# Side-chain changes in a nanobody modelled against a DUF5615 domain-containing protein

The target is a bacterial DUF5615 domain-containing protein.

Target sequence: MKIYADENIERSIVEGLRRRRIEVISARELGYHGKSDEFHIKKASELKAVILTHDVDFIKMAQEAKANHCGIIFSHPKNVTIGQCIRDVELIVSILTDEDMQNHIEFL

Starting nanobody, numbered sequentially along the chain: QVQLQESGGGLVQPGGSLRLSCAASGSTFSSYQVGWYRQPPGKQREWVATISRIGRAYYADSVKGRFAISRDNAKNTVYLQMNDLKPEDTAVYYCNAKRFGVQSWGQGTQVTVSS

This is the structural model for those sequences.
Amino acid sequence: MKIYADENIERSIVEGLRRRRIEVISARELGYHGKSDEFHIKKASELKAVILTHDVDFIKMAQEAKANHCGIIFSHPKNVTIGQCIRDVELIVSILTDEDMQNHIEFL
Amino acid sequence: QVQLQESGGGLVQPGGSLRLSCAASGSTFSSYQVGWYRQPPGKQREWVATISRIGRAYYADSVKGRFAISRDNAKNTVYLQMNDLKPEDTAVYYCNAKRFGVQSWGQGTQVTVSS
């Protein structure tokens, strides 16, 4: 399972996941700052990656009729600490398949 | 497979309150994340609120501070308390339960906010 971390995901989360041998593609590292949420959804779908985001607008776009995605993991920083986010994503990767994540939104 | 039944919809004046319920049968809610969605007349369905499996609540910006989602796992029920209702809150409200690539939808309950 690949993770596409949007530009707002903390560097420490990206690095923490990589230390756990999880493949993480960082929008920030690719220079995608300022791109639309539609851009990020399309890019993650092309990469067959699950989106990790703090941005509720991804949920709104996933609600659109016939919108397909490879999965979204949503975490609000006020509700979930950096360390808990890393552990929860690691658990999700360990127990869910790419098929399980298709068109699924996991709220941390 | 969980089956969902919404209730508590109705007609209310602006500024009023309603409490929606989503009752589960056939399985327990404790392993599901549960959300409320709404479909306004002539518009696409939109997310309203979600309660995670561990009880963390999340809200769309349009309802923050006015709506509160809660769960009672002993009763297999999730609630949406809707306060300070506005005409734009008029919609069919749907409950959705999701677990690991499995989801179920209720049939919906109508909420109408009109003077």
């Amino acid at each position: 399972m690949k993770i596409y971390a949007d530009e707002n995901i903390e560097r420490s989360i990206v690095e923490g996941l990589r230390r756990r041998r999880i493949e993480v593609i960082s929008a920030r590292e690719l220079g995608y700052h300022g791109k639309s949420d539609e851009f990020h959804i399309k890019k993650a779908s092309e990469l067959k990656a699950v989106i990790l985001t703090h941005d509720v607008d991804f949920i709104k776009m996933a609600q659109e009729a016939k919108a397909n995605h490879c999965g979204i993991i949503f975490s609000h920083p006020k509700n979930v600490t950096i360390g808990q986010c890393i552990r929860d994503v690691e658990l999700i990767v360990s127990i869910l398949t790419d098929e399980d994540m298709q068109n699924h939104i996991e709220f941390l | 497979q969980v089956q969902l039944q919404e209730s508590g919809g109705g007609l209310v004046q602006p500024g009023g309150s309603l409490r929606l319920s989503c009752a589960a049968s056939g399985s327990t809610f404790s392993s599901y994340q549960v959300g409320w969605y709404r479909q306004p007349p002539g518009k696409q369905r939109e997310w309203v609120a979600t309660i995670s499996r561990i009880g963390r609540a999340y809200y769309a910006d349009s309802v923050k501070g006015r709506f509160a989602i809660s769960r009672d796992n002993a009763k297999n029920t999730v609630y949406l308390q809707m306060n300070d209702l506005k005409p734009e809150d008029t919609a069919v409200y749907y409950c959705n339960a999701k677990r690991f690539g499995v989801q179920s939808w209720g049939q919906g309950t109508q909420v109408t906010v009109s003077s």

All structures and outcomes described here come from computational prediction, and none is an experimental measurement.

## F to D at position 100

Changing F to D at position 100, in the nanobody's CDR3, gives a design that ranks worse than the starting one. The phenylalanine rests against the target's I95 and L96, whereas the aspartate variant cannot be placed on the target with confidence. A carboxylate is costly to remove from water, and these aliphatic side chains offer it no polar partner, which probably explains the decline. The starting sequence remains the working design.

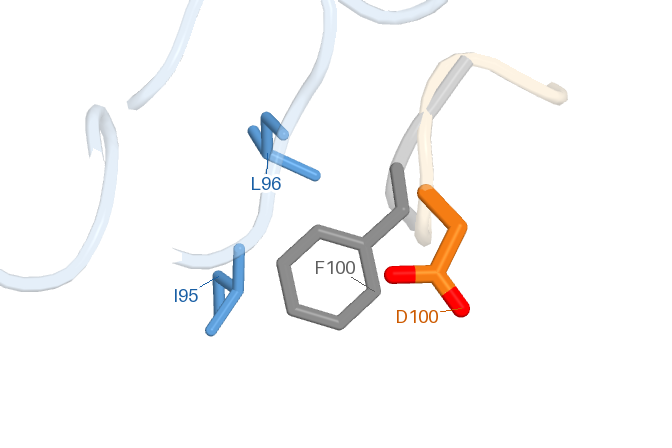
F to D at position 100 beside target I95 and L96, with the variant laid onto the earlier pose, the old side chain in gray, the new one in orange and target residues in blue. Here and below, any dashes link polar atoms that lie close in one sampled model; the text goes by what most predictions agree on, which may be fewer bonds.

## Y to F at position 58

Predicted binding is weaker when Y becomes F at position 58 in CDR2. The tyrosine lies against the target's F74, H76, N79, F107 and L108 and forms a hydrogen bond to the L108 backbone. Phenylalanine keeps the ring but lacks the hydroxyl, and no reliable binding geometry emerges. This suggests that the position benefits from a polar group at the end of its side chain, so the tyrosine stays.

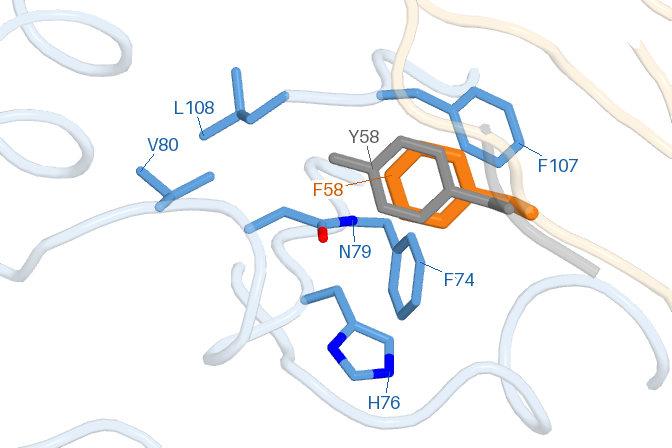
Y to F at position 58, with target F74, H76, N79, F107 and L108.

## G to P at position 101

With G changed to P at position 101 in CDR3, the modelled interface deteriorates. The glycine only grazes the target's D100 and H104, yet the proline variant has no dependable placement. Such marginal contacts do not explain the result. Proline restricts the backbone and removes its amide hydrogen, and it may exclude a shape that the loop needs here.

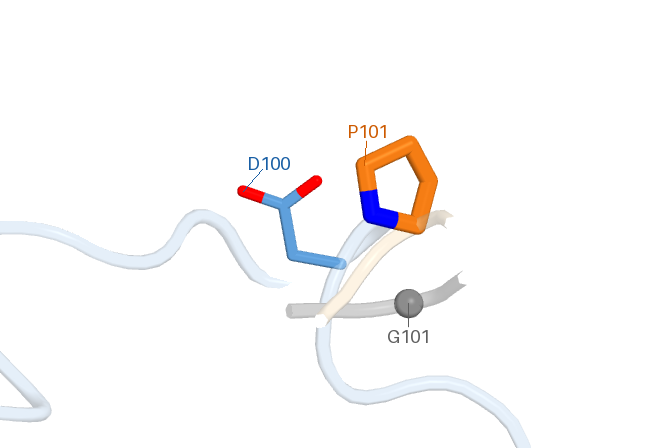
G to P at position 101 near target D100, with the variant superimposed on the earlier pose.

## K to W at position 98

The design with K changed to W at position 98 in CDR3 ranks far better. Lysine contacts only the target's H104, while tryptophan reaches L96 as well. Its broad, rigid ring plausibly covers this partly nonpolar surface better than a flexible, charged chain.

Elsewhere, the nanobody's Q33 settles against target F107 and its R56 gains a hydrogen bond to the backbone of target L108, although its Y58 loses contact with target H76. This variant becomes the working design.

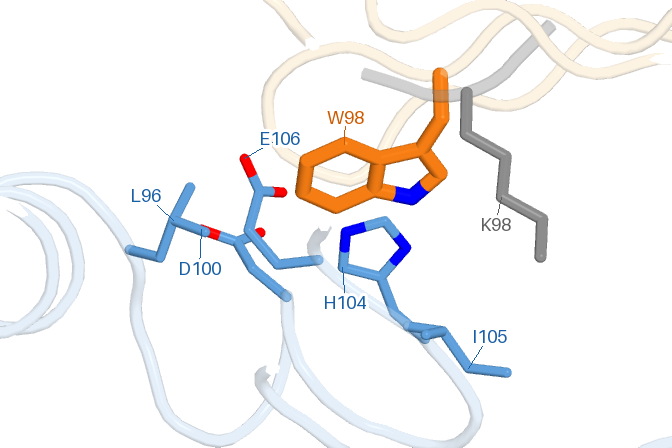
K to W at position 98, with target L96, D100, H104, I105 and E106.

## F to P at position 100

Predicted affinity increases when F is changed to P at position 100. Proline keeps the contact with target L96 but gives up the one with I95, and the nanobody's R56 now also leans on target L108.

The local contacts alone do not account for the gain. Proline may steady CDR3 in a useful conformation while still presenting a nonpolar surface to the leucine, which the earlier aspartate could not do. The working design now carries both W98 and P100.

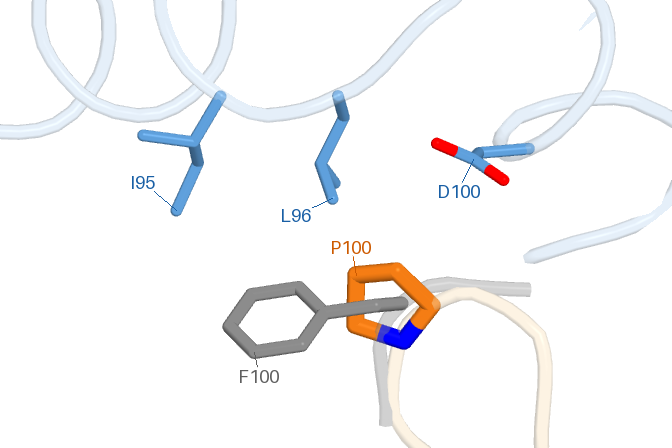
F to P at position 100, beside target I95, L96 and D100.

## R to N at position 56

Changing R to N at position 56 in CDR2 leaves the ranking about the same. In the working design, the arginine contacts the target's N79, V80 and L108, hydrogen-bonds to the backbones of N79 and L108, and forms a salt bridge with D88. Asparagine still touches N79 and L108 and preserves the bond to the L108 backbone, while the nanobody's framework residue W47 gains contact with target Q63.

The salt bridge therefore appears dispensable when a shorter polar side chain maintains that backbone bond. With no clear gain, R56 is retained.

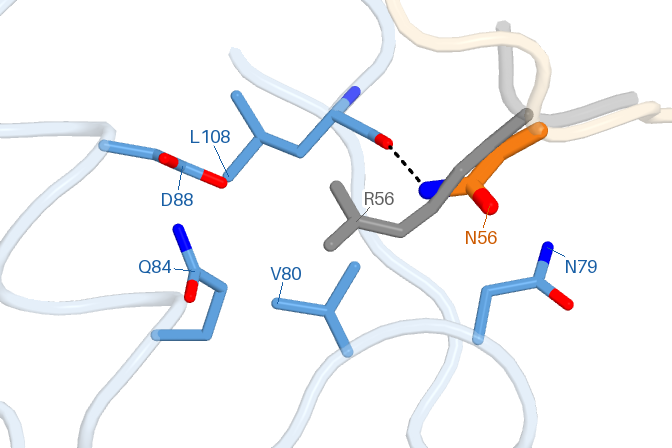
R to N at position 56, among target N79, V80, Q84, D88 and L108.

## W to F at position 98

Predicted binding is essentially unchanged by W to F at position 98. In the working design the tryptophan lies against the target's L96, D100 and H104, and phenylalanine meets the same residues. The nanobody's Q33 also gains contact with target E106, and the backbone of its G101 forms a hydrogen bond to target D100. A smaller aromatic ring seems sufficient for this patch, but it brings no advantage and W98 stays.

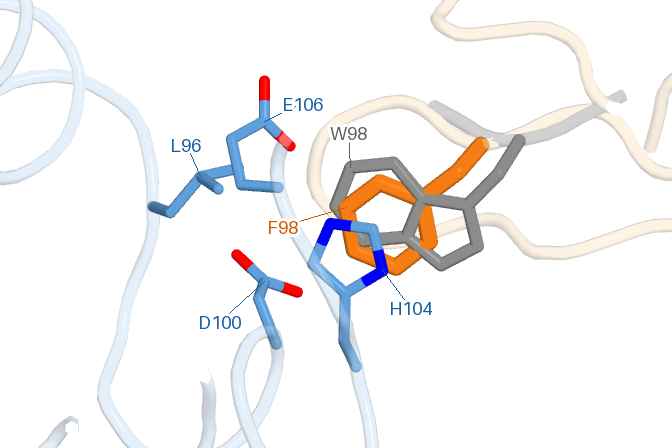
W to F at position 98, with target L96, D100, H104 and E106.

## R to G at position 56

The change from R to G at position 56 ranks worse. Glycine makes no lasting contact with the target, so the arginine's packing, its salt bridge to target D88 and its bonds to the N79 and L108 backbones all disappear. Together with the asparagine result, this suggests that the side chain can be shortened provided it still engages the target.

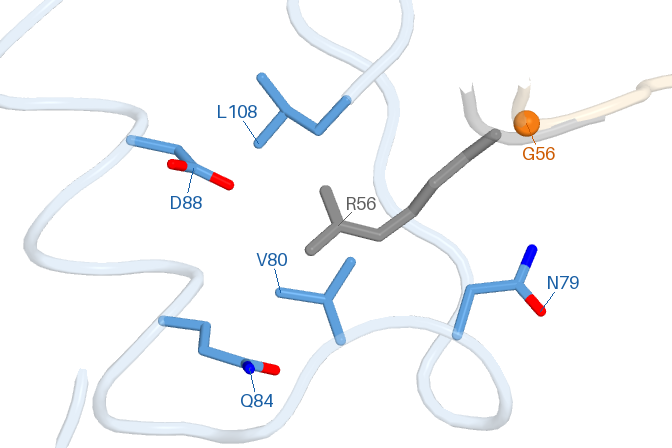
R to G at position 56, facing target N79, V80, D88 and L108.

## Y to E at position 58

The modelled interface holds roughly level when Y is changed to E at position 58. In the current model, tyrosine packs against the target's F74, F107 and L108. Glutamate keeps F74 and F107, exchanges L108 for H76 and makes a hydrogen bond to N79.

An aromatic ring is thus not required in this design. Tyrosine and glutamate both pair a carbon surface with a polar tip, which may be why they fare better than phenylalanine, although that change was made on the starting sequence. The working design keeps Y58.

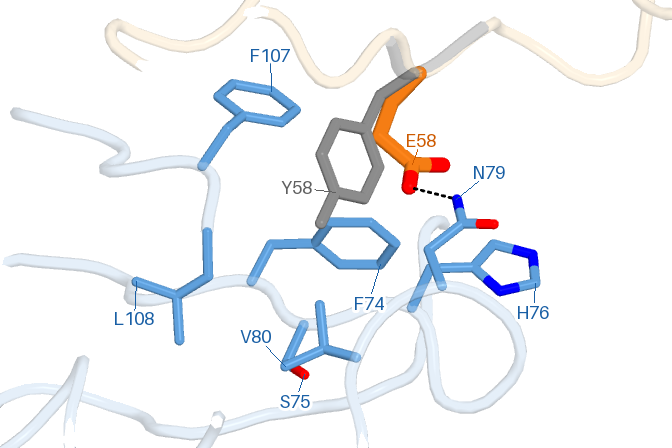
Y to E at position 58, with target F74, H76, N79, F107 and L108.

## G to A at position 101

Changing G to A at position 101 makes no appreciable difference to predicted affinity. Both residues merely brush the target's D100. The loop seems to have room for a methyl group, consistent with the earlier proline having caused trouble through its backbone constraints. Glycine is retained.

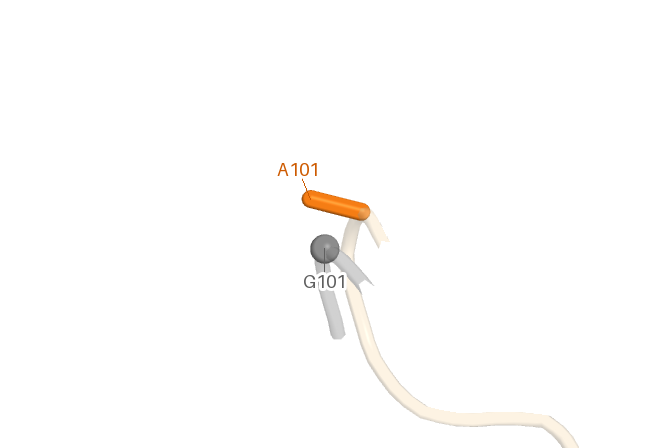
G to A at position 101, with no target residue near enough to be drawn.

## W to H at position 98

The design with W changed to H at position 98 ranks about level with the working design. Histidine preserves the contacts with target L96, D100 and H104 and adds a hydrogen bond to the D100 backbone. The nanobody's Q33 and R53 also come to rest against target E106, and its Q44 reaches target K66.

These added contacts bring no clear benefit, so tryptophan remains. The flat ring shared by tryptophan, phenylalanine and histidine appears to matter more than its size or polarity.

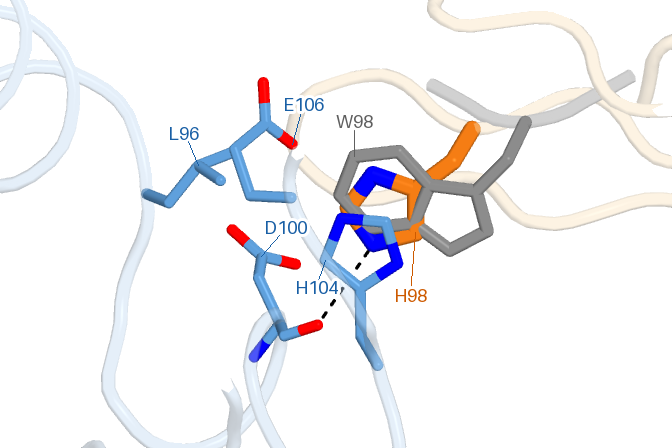
W to H at position 98, beside target L96, D100, H104 and E106.

## R to A at position 53

Predicted affinity decreases with R to A at position 53 in CDR2. The arginine forms a salt bridge with the target's E106, whereas alanine has no persistent contact, and the nanobody's R56 also stops packing against target L108. Loss of the charge pair is the likeliest cause, perhaps with some loosening of the surrounding loop.

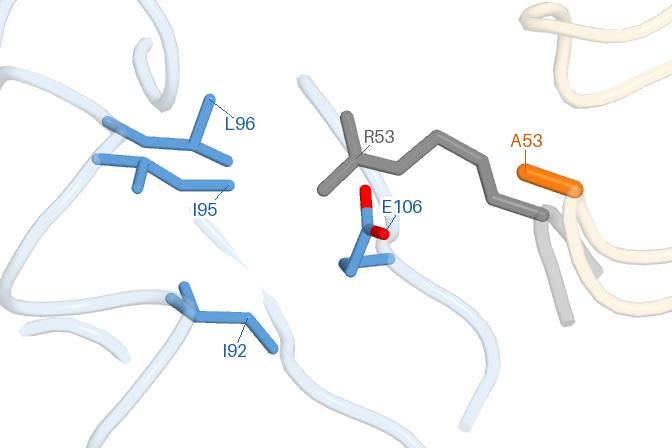
R to A at position 53, with target I92, I95, L96 and E106.

## T to S at position 28

Changing T to S at position 28 in CDR1 leaves predicted binding much as it was. Neither residue maintains contact with the target, so removing a methyl group here would be expected to matter little. The threonine is kept.

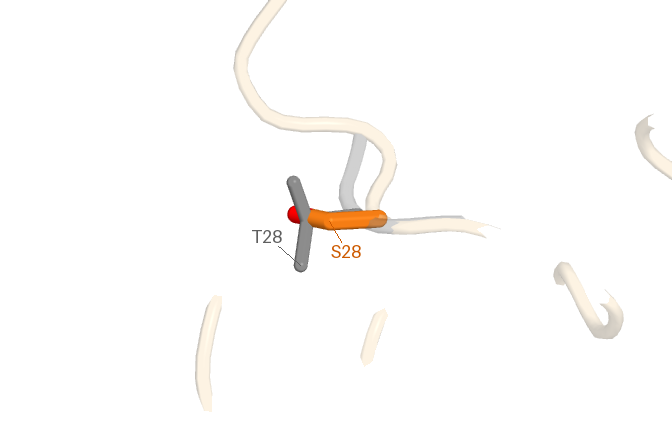
T to S at position 28, where no target residue lies close enough to be shown.

## R to M at position 56

The modelled interface deteriorates when R becomes M at position 56. Methionine still lies against the target's N79 and L108, but it loses the V80 contact, the backbone hydrogen bonds and the salt bridge to D88.

Asparagine touches the same residues as methionine and is tolerated, which makes the comparison informative. Arginine and asparagine both bond to the target's L108 backbone, while methionine and glycine do not, so that bond is probably the main contribution of this position.

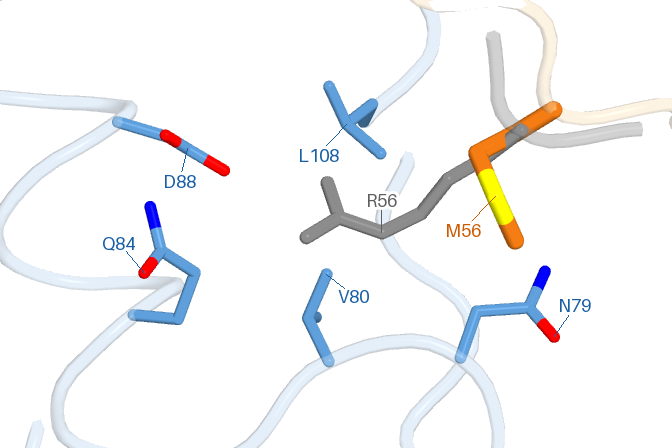
R to M at position 56, among target N79, V80, D88 and L108.

## Q to F at position 33

The change from Q to F at position 33 in CDR1 ranks far worse. Glutamine rests on target F107 and hydrogen-bonds to the backbones of I105 and F107, both in a β-strand. With phenylalanine, the prediction yields no trustworthy arrangement of the complex. The ring cannot replace the amide's hydrogen bonds, and it may also crowd the strand and leave its backbone groups without partners.

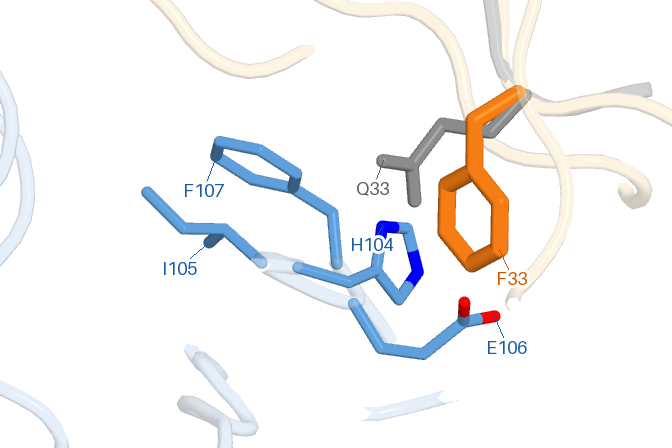
Q to F at position 33, overlaid on the earlier pose beside target H104, I105, E106 and F107.

## W to R at position 98

Predicted binding is far weaker with W changed to R at position 98. Arginine retains target H104 but loses L96 and D100, resembling the original lysine. The nanobody's Q33 gains contact with target E106 and its P100 with target H104, but its R56 no longer packs against target L108, and its E46 comes close to the similarly charged target E64.

These shifts may contribute to the decline. Across the variants at this position, however, the consistent pattern is that aromatic rings reach target L96 and long, positively charged chains do not, even though acidic target residues lie nearby.

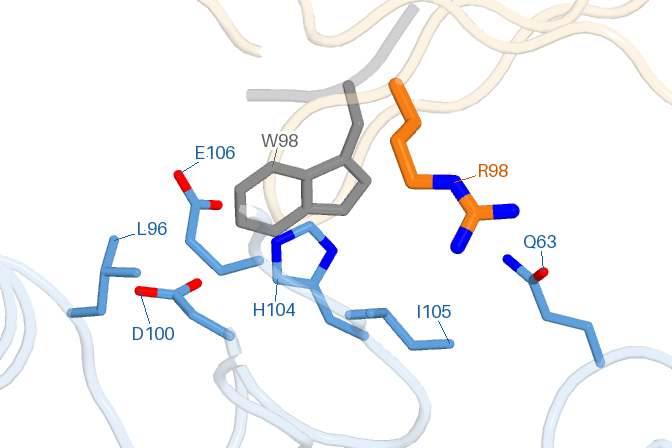
W to R at position 98, with target L96, D100, H104 and E106.

## S to R at position 52

With S changed to R at position 52 in CDR2, predicted affinity decreases sharply. The serine sits against the target's F107, and the arginine variant cannot be positioned with any certainty. A plausible reading is that this close approach leaves too little room for a long, charged side chain, although size and charge cannot be separated here.

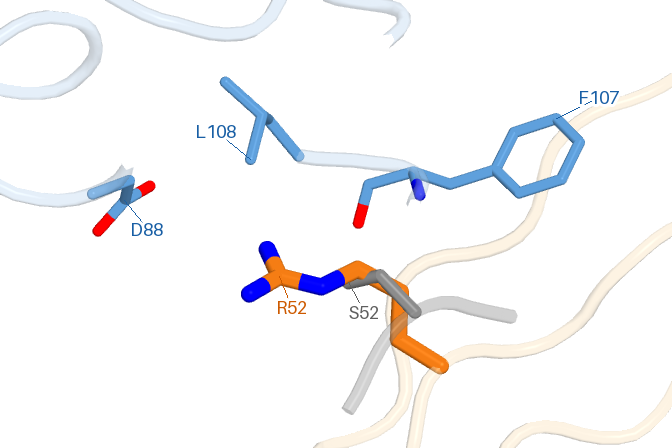
S to R at position 52, laid onto the earlier pose near target D88, F107 and L108.

## I to F at position 54

The modelled interface improves when I is changed to F at position 54 in CDR2. Isoleucine only skims the target's D88 and L108. Phenylalanine packs against both and extends to L91 and I92, and the neighbouring nanobody residue R53 also gains contact with target I92. The larger ring appears to cover a mostly hydrophobic surface, between a target helix and L108, that isoleucine leaves underused. The change is carried into the working design.

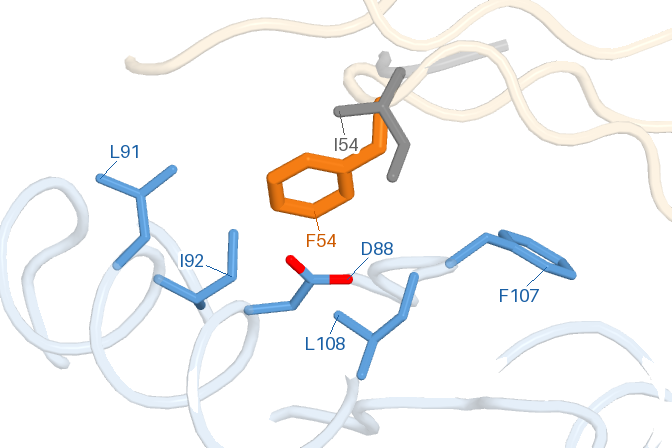
I to F at position 54, with target D88, L91, I92, F107 and L108.

## The resulting design and the target's preferences

The best design overall combines K to W at position 98, F to P at position 100 and I to F at position 54. It ranks far better than the starting nanobody, and its interface is predicted with confidence.

Final sequence: QVQLQESGGGLVQPGGSLRLSCAASGSTFSSYQVGWYRQPPGKQREWVATISRFGRAYYADSVKGRFAISRDNAKNTVYLQMNDLKPEDTAVYYCNAWRPGVQSWGQGTQVTVSS

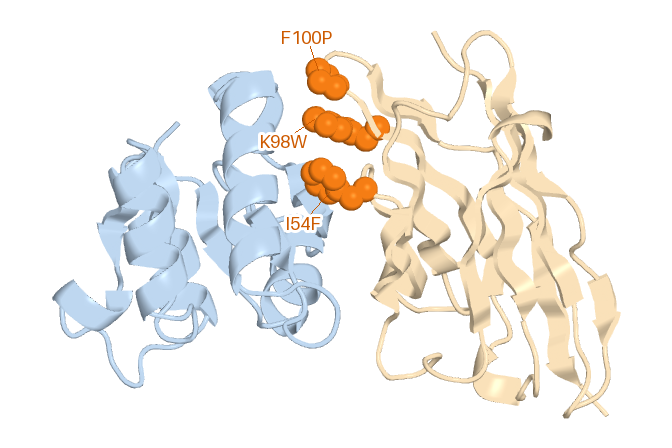
The whole final complex, with the target in pale blue, the nanobody in pale orange and the side chains that differ from the start as orange spheres.

The predictions favor a binder that grips the target's strand from H104 to L108 with polar groups and covers the adjoining nonpolar surfaces. On the nanobody, Q33 bonds to the backbone of target I105 and F107, and R53 pairs with target E106. Position 56 is best served by a hydrogen-bond donor for the target's L108 backbone, either arginine or asparagine, and position 58 by a side chain with a polar tip, either tyrosine or glutamate. The nanobody's W47, T50 and S52 pack around target F107, though only position 52 was varied among these.

The predicted gains come from an aromatic ring at position 98 against target L96 and H104, proline at position 100 against target L96, and phenylalanine at position 54 against target L91, I92 and L108. Small substitutions at positions 28 and 101 make little difference.

The predictions disfavor lysine or arginine at position 98, aspartate at 100, proline at 101 and arginine in place of the small serine at 52. They also weigh against removing the polar groups at positions 33, 53, 56 and 58, even where the replacement offers a substantial hydrophobic surface.